The starting design is a 65-residue minibinder with two helices, and it has no reliably predicted position on its target, the archaeal fluoride-specific ion channel FluC. All structures and binding effects described here are computed, not measured.

Target sequence: MDGRALLLVAIGGAIGALARYLTTTMLPIDSHWSTLAINLSGSFLLGIIAGGMHSSGAISDELLLLIGTGILGAFTTMSTFSVDLMRMVDDSQLTTAGIYLTSTALIGPLLAYVGWKGTVAVMGA

Starting binder: PPSPEQLKKFKAFLSYIEEPFASIFKKFYEKAMKNASDGRKKKVKEAYILLMKLLKIFFDELKSN

In silico complex, binder last:
């Protein structure tokens, strides 16, 4: 494991975490809807980058570490999503919890698929 | 590896995606500023400025390969 890879992941992680914090600070909405927006947009962008660009040879391994593992890895969050979901259950907001869970589980992968296949189509055309 | 022509088309595609992202953040910023208390307006403005700078850096790095 070389020092350059560690620095790329660390720098990307700091940027990604900052971007998530700034997004939630800017949006005057409930934390869980901010987290949903963050995770959906992150899924789309990661589909483009880690899927389409990487599979097409358009992105170097170093840039993938910086942007994919680092930035988007820290920008999106499974842990905040999980705690938000349990907070809704604890507060007896089961309908909201159900919508939040199914939206994350269905729309997230769909957007990653669109990002991946859209990139492949553009790169292949 | 993709050809120079394919990379050029992809960079154009990335620019096409960047504009809607920036526009959406701007619309949310305008709504947040309209509804924000005086104490919150500074925080929202600072967050928006930094976020837009980060967004530009992100897309510029993607386009640089």
């Amino acid at each position: 494991m070389d020092g350059r890879a560690l620095l790329l992941v660390a720098i990307g992680g700091a940027i990604g975490a900052l971007a998530r914090y700034l997004t939630t600070t800017m949006l005057p909405i409930d934390s869980h809807w901010s987290t949903l927006a963050i995770n959906l947009s992150g899924s789309f962008l990661l589909g483009i980058i880690a899927g389409g660009m990487h599979s097409s040879g358009a992105i170097s391994d170093e840039l993938l570490l910086l942007i994919g593992t680092g930035i988007l890895g820290a920008f999106t969050t499974m842990s905040t999503f999980s705690v938000d979901l349990m907070r809704m259950v604890d507060d007896s907001q089961l309908t909201t919890a159900g919508i939040y869970l199914t939206s994350t589980a269905l729309i997230g992968p769909l957007l990653a698929y669109v990002g991946w296949k859209g990139t492949v189509a553009v790169m292949g055309a | 590896p993709p050809s120079p022509e394919q990379l050029k088309k992809f960079k154009a595609f990335l620019s096409y995606i960047e504009e809607p992202f920036a526009s959406i953040f701007k619309k949310f910023y305008e709504k947040a500023m309209k509804n924000a208390s005086d104490g919150r307006k500074k925080k929202v403005k600072e967050a928006y400025i930094l976020l837009m700078k980060l967004l530009k850096i992100f897309f510029d790095e993607l386009k640089s390969n």

Each mutant is compared with the incumbent, the best design so far. Swaps are always in the binder, and target residues are marked as such.

## Positions 44 and 54

What happens with V to A at position 44 and L to R at position 54, both in the second helix? The pair is predicted to be deleterious. It removes hydrophobic bulk and adds a charge, but neither design docks convincingly, so contacts cannot explain the loss.

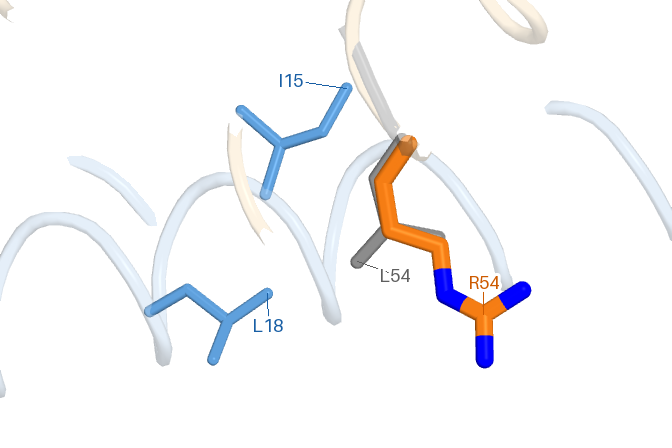
L to R at position 54 near target I15 and L18, with the old binder laid onto the new pose; old side chains are gray, new ones orange and target residues blue. Throughout, dashed lines are the polar contacts of just the one model drawn; the text counts only contacts that most of the models share.

## Positions 30 and 42

How about E to K at position 30 and K to E at position 42, one charge reversal per helix? The prediction is neutral. Net charge is unchanged, the binder still has no settled placement, and the starting design remains the incumbent.

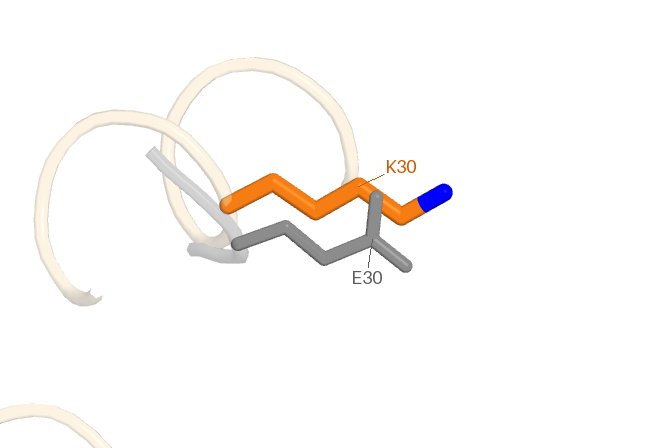
E to K at position 30, with no target residue close enough to draw.

## Positions 25 and 40

What follows from F to H at position 25 and R to Q at position 40? This mutant is predicted to be deleterious. The first helix gets a more polar ring and the second loses a charge, but without a trustworthy pose the cause stays open.

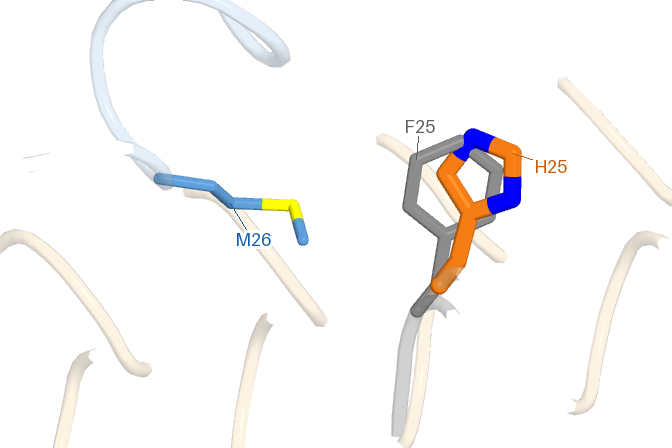
F to H at position 25, beside target M26.

## Position 31

What does K to L at position 31 do on its own? It is predicted to be beneficial, and the mutant becomes the incumbent. The binder now docks with confidence, with L31 of the first helix resting against target P28. A proline ring in a loop offers a nonpolar surface, which probably suits leucine better than charged lysine.

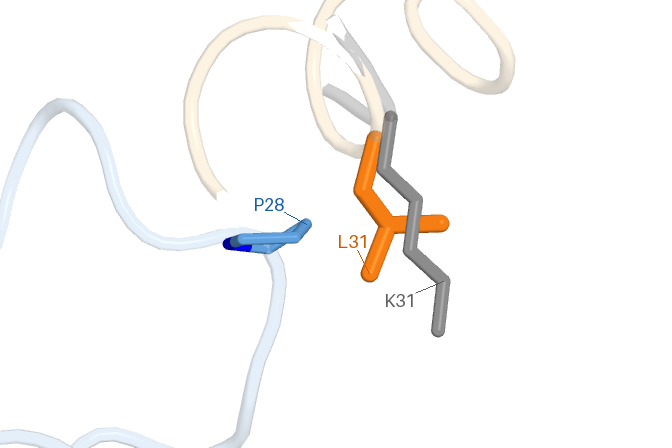
K to L at position 31, beside target P28.

## Positions 6, 54 and 61

Where do Q to H at position 6, L to Y at position 54 and E to M at position 61 take us? Their predicted effect is deleterious. In the incumbent, Q6 hydrogen-bonds to the backbone of target M123, L54 lies against target L18 and A19, and E61 grazes target L63, L66 and I67. The mutant has no dependable pose. Tyrosine may crowd that compact patch, although any of the three swaps could be responsible.

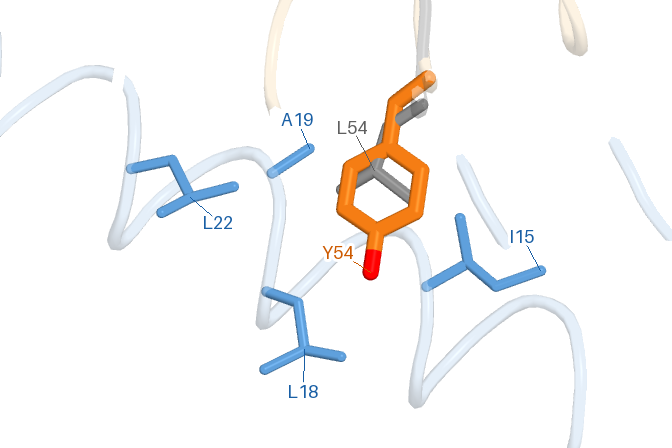
L to Y at position 54, among target I15, L18, A19 and L22.

## Positions 47 and 62

What comes of A to S at position 47 with L to A at position 62? The combination is predicted to be beneficial, and both swaps carry forward. A47 sat against target T25, whereas S47 only brushes target L22, T25 and M26. L62 pressed on target I49, whereas A62 just reaches target I49, M53 and I67. Meanwhile, binder F58 gains packing against target I49. Trimming position 62 may make room for that ring, though neither swap is tested alone.

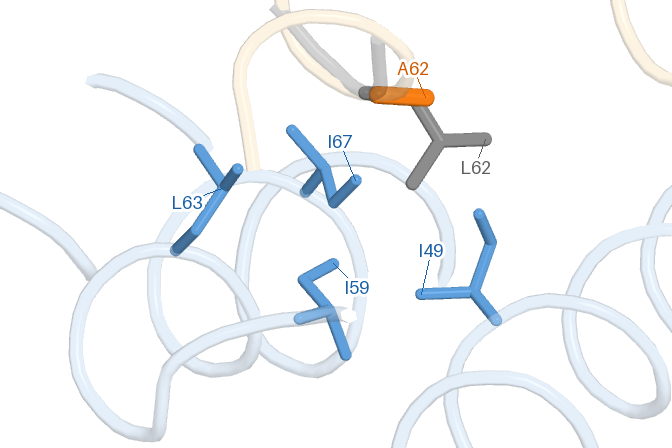
L to A at position 62, near target I49, I59, L63 and I67.

## Position 32

How does A to F at position 32 fare? The prediction is strongly deleterious. A32 fits against target P28, and with phenylalanine the binder's placement becomes uncertain. The first helix probably passes too close to this target loop to admit a large ring.

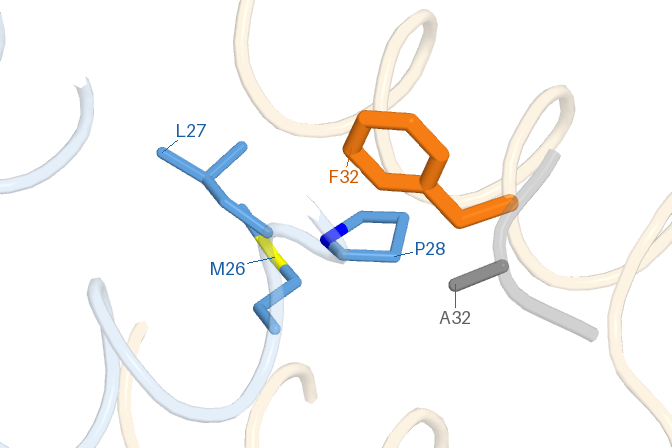
A to F at position 32, beside target M26, L27 and P28.

## Positions 7 and 59

What should we expect from L to V at position 7 and F to Y at position 59? Together they are predicted to be severely deleterious. L7 had leaned on target A58 and F59 had skimmed target L45, but the mutant no longer docks reliably. Valine has less reach and favors helices less, while tyrosine brings a hydroxyl to a greasy neighborhood; either could matter.

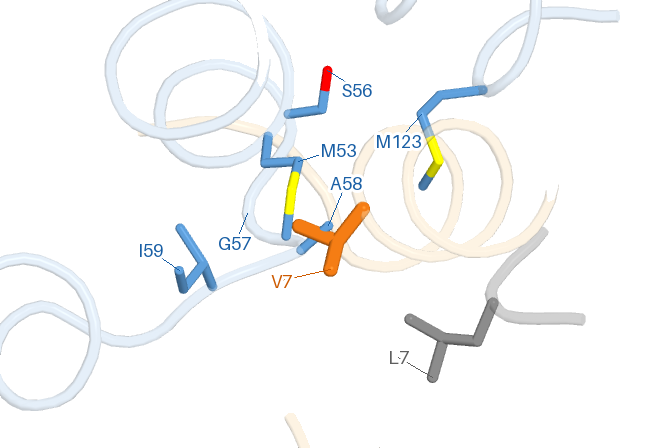
L to V at position 7, laid onto the earlier pose, near target M53, S56, G57, A58, I59 and M123.

## Positions 40, 47 and 65

What about R to D at position 40, S to A at position 47 and N to Q at position 65? A large deleterious effect is predicted. R40 had hydrogen-bonded to the backbone of target T25, while S47 and the terminal N65 made only glancing contacts. Now no pose is convincing. Aspartate is the natural suspect, being short and unable to donate that bond, but it is not isolated here.

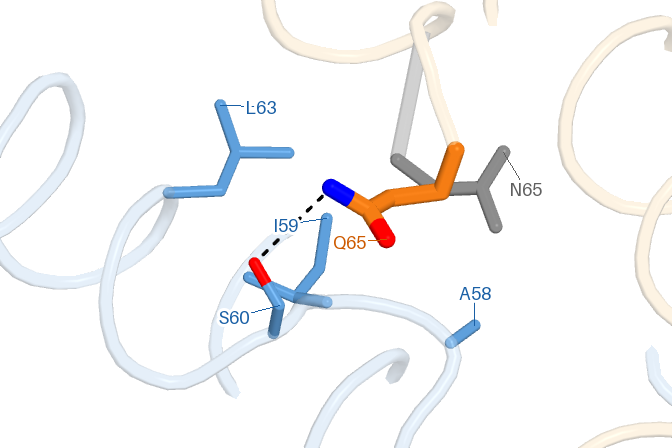
N to Q at position 65, near target A58, I59, S60 and L63.

## Positions 2 and 40

What results from P to H at position 2 and R to I at position 40? This pair is predicted to be highly deleterious. P2, in the binder's opening loop, had nestled against target G57 and A58, and R40 had reached the backbone of target T25. Histidine gives up proline's rigidity and isoleucine has no side-chain donor, so either might explain why docking becomes uncertain.

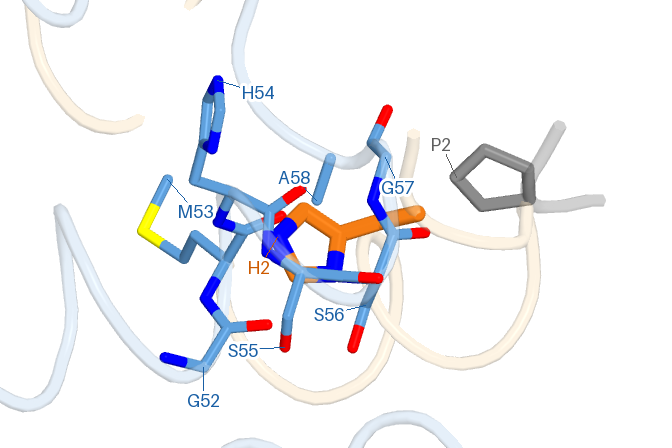
P to H at position 2, laid onto the earlier pose, beside target residues G52 through A58.

## Position 40

And R to P at position 40 alone? It is predicted to be strongly deleterious, and the pose is no longer reliable. Proline cannot replace arginine's bond to target T25, and it may also distort the second helix. Every mutant replacing R40 so far has scored below its incumbent, which suggests that a long, positively charged donor suits this position.

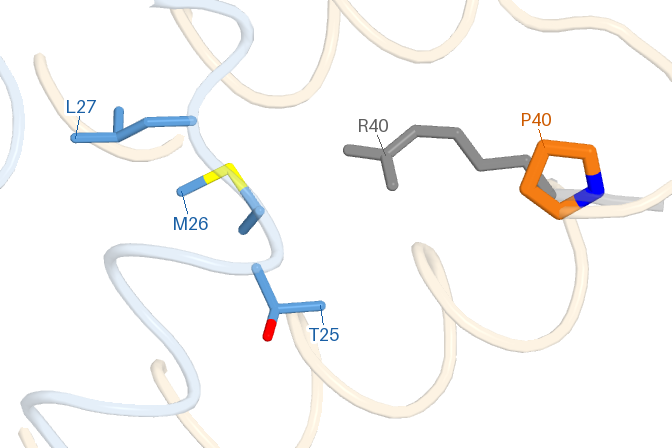
R to P at position 40, laid onto the earlier pose, near target T25, M26 and L27.

## Positions 32 and 35

What do A to S at position 32 and N to K at position 35 bring? They are predicted to be beneficial, giving a new incumbent. S32 keeps alanine's contact with target P28 and adds a hydrogen bond to the backbone of target M26. K35 grazes target P28, where N35 had no consistent partner. Elsewhere, binder S47 settles against target T25, and binder P2 stops packing against target A58. The new bond is a tempting explanation, but two swaps changed together.

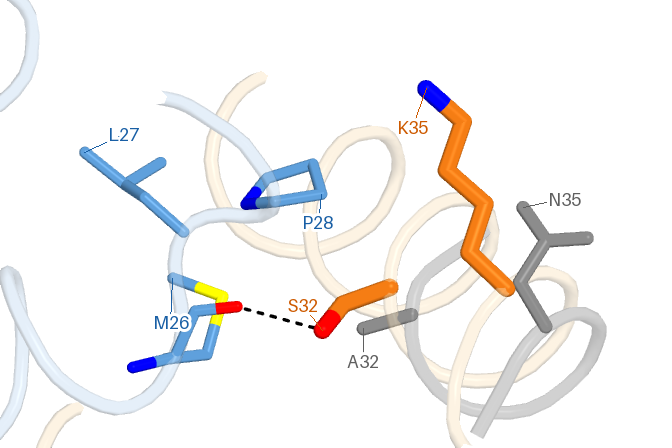
A to S at position 32 and N to K at position 35, near target M26, L27 and P28.

## Positions 20, 25 and 43

How does the binder respond to P to I at position 20, F to Y at position 25 and K to D at position 43? The predicted effect is beneficial, and all three are kept. Y25 retains phenylalanine's contact with target M26 and adds packing and a hydrogen bond with target T23, a good match for a ring bearing a hydroxyl. Position 20 has no steady partner before or after, and D43 only skims target T25, where K43 had packed.

Binder R40 also gains a bond to the backbone of target L27, binder L51 meets target M26, and binder P2 regains target A58. Tyrosine may contribute, but so may removing a proline from the first helix.

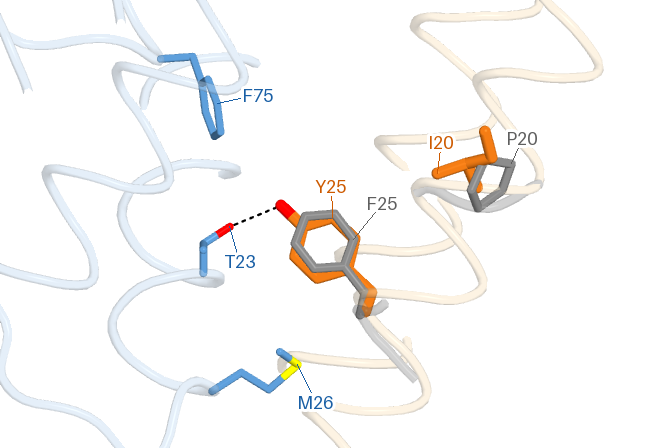
F to Y at position 25 and P to I at position 20, with target T23, M26 and F75.

## Positions 28, 50 and 58

What is the effect of F to Y at position 28, L to V at position 50 and F to L at position 58? It is predicted to be sharply deleterious. Y28 keeps target L27 and P28 but loses M26, while V50 still meets target L22. F58 had spanned target L45, I49, I67, I71 and L72; leucine reaches only I67 and I71. Binder L51 also loses target T23. Thinner hydrophobic packing is a plausible cause, with no single swap isolated.

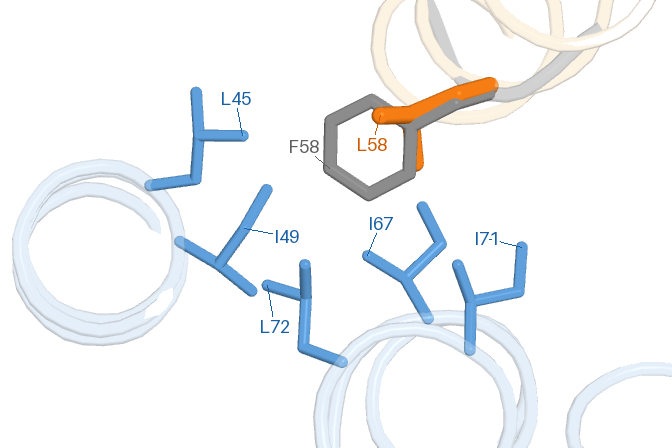
F to L at position 58, among target L45, I49, I67, I71 and L72.

## Position 29

What does Y to E at position 29 do? The swap is predicted to be severely deleterious. Y29 makes only slight contact with target M26, which hardly explains why the mutant lacks a credible pose. Perhaps the ring supports the binder's own fold, or a negative charge is unwelcome near this nonpolar surface.

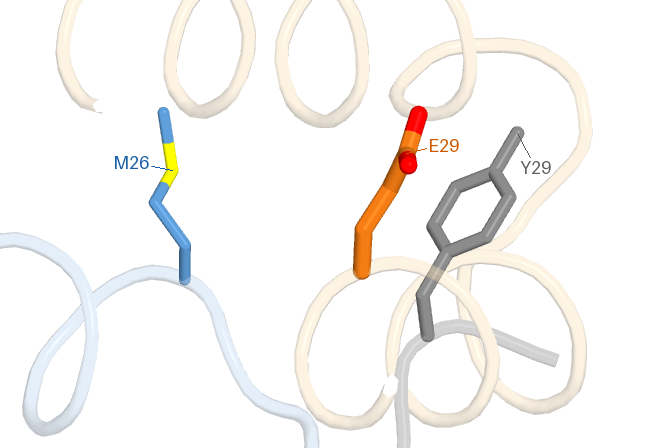
Y to E at position 29, beside target M26.

## Positions 2 and 9

How do P to S at position 2 and K to L at position 9 turn out? The prediction is strongly deleterious. Proline's packing against target S56 and A58 gives way to hydrogen bonds with target S56, including its backbone. L9 grazes target V122 just as lysine did, and binder S32 loses its packing against target P28. Here, added hydrogen bonds apparently do not make up for what is lost.

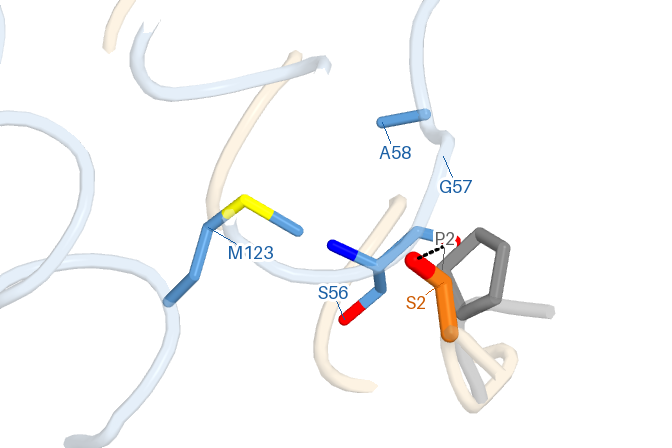
P to S at position 2, near target S56, G57, A58 and M123.

## Positions 2 and 28

What if P to S at position 2 comes with F to W at position 28? This mutant is predicted to be highly deleterious. P2 had rested on target S56 and A58, and F28 on target M26, L27 and P28; now the whole placement is in doubt. Since the previous mutant still docked with S2, tryptophan's bulk may be an additional burden.

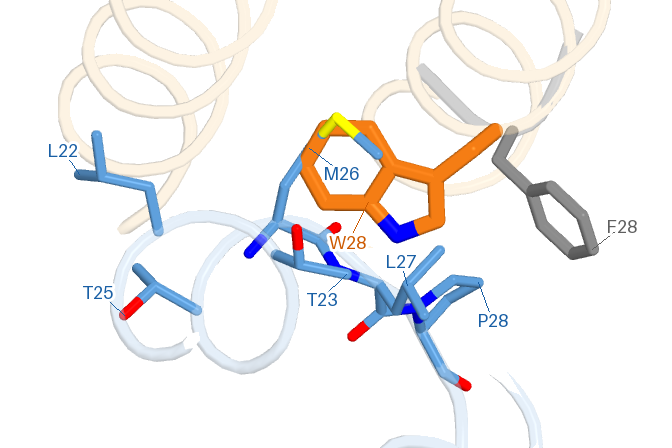
F to W at position 28, laid onto the earlier pose, near target L22, T23, T25, M26, L27 and P28.

## Serine at position 32

What happens with S to A at position 32? The swap is predicted to be neutral, so the incumbent stays. Alanine keeps the contact with target P28 but gives up the bond to target M26, and binder L51 loses target T23. That hydrogen bond therefore seems dispensable here, and small size probably matters more.

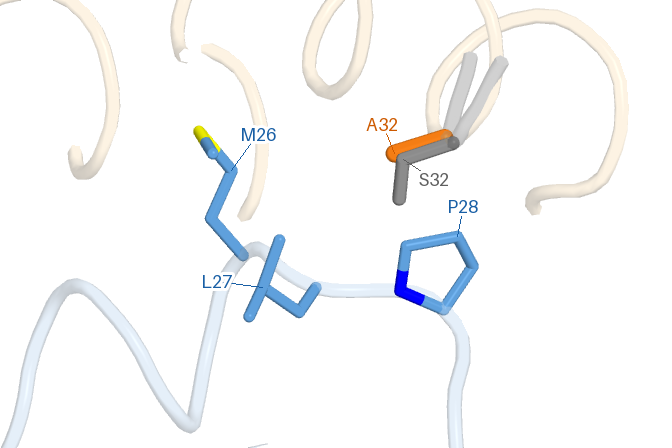
S to A at position 32, beside target M26, L27 and P28.

## What the target favors

The best design is the incumbent formed by the swaps at positions 20, 25 and 43. It carries I20, Y25, L31, S32, K35, D43, S47 and A62, has a confidently modelled interface, and is predicted to be far better than the start.

Final binder: PPSPEQLKKFKAFLSYIEEIFASIYKKFYELSMKKASDGRKKDVKESYILLMKLLKIFFDEAKSN

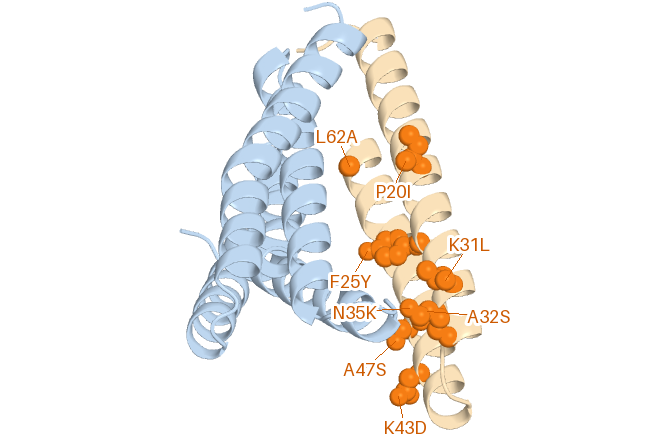
The final complex, with the target pale blue, the binder pale orange and side chains that differ from the start as orange spheres.

The predictions favor a broad hydrophobic face. On the first helix, binder F10, F13, I17 and F21, none of them varied, cover a surface including target F44, L45, I48, T119 and M123. On the second, binder L50, L51 and L54 cover target L18, A19 and L22, while F58 spans the patch around target I49 and I71.

Around target residues 23 to 28, the predictions favor leucine at binder position 31, phenylalanine at 28, a small residue at 32 and an aromatic ring at 29. Polar groups with partners also fit: binder Y25 bonds to target T23, R40 to the backbone of target T25 and L27, and Q6 to the backbone of target M123. Proline at binder position 2 and small residues at 47 and 62 are favored too, on evidence from combined swaps.

The clearest things to avoid, as predicted from single swaps, are a large ring at binder position 32, glutamate at 29 and proline at 40. Combined swaps also caution against shrinking F58, enlarging F28, replacing P2, or putting a bulky or charged side chain at 54.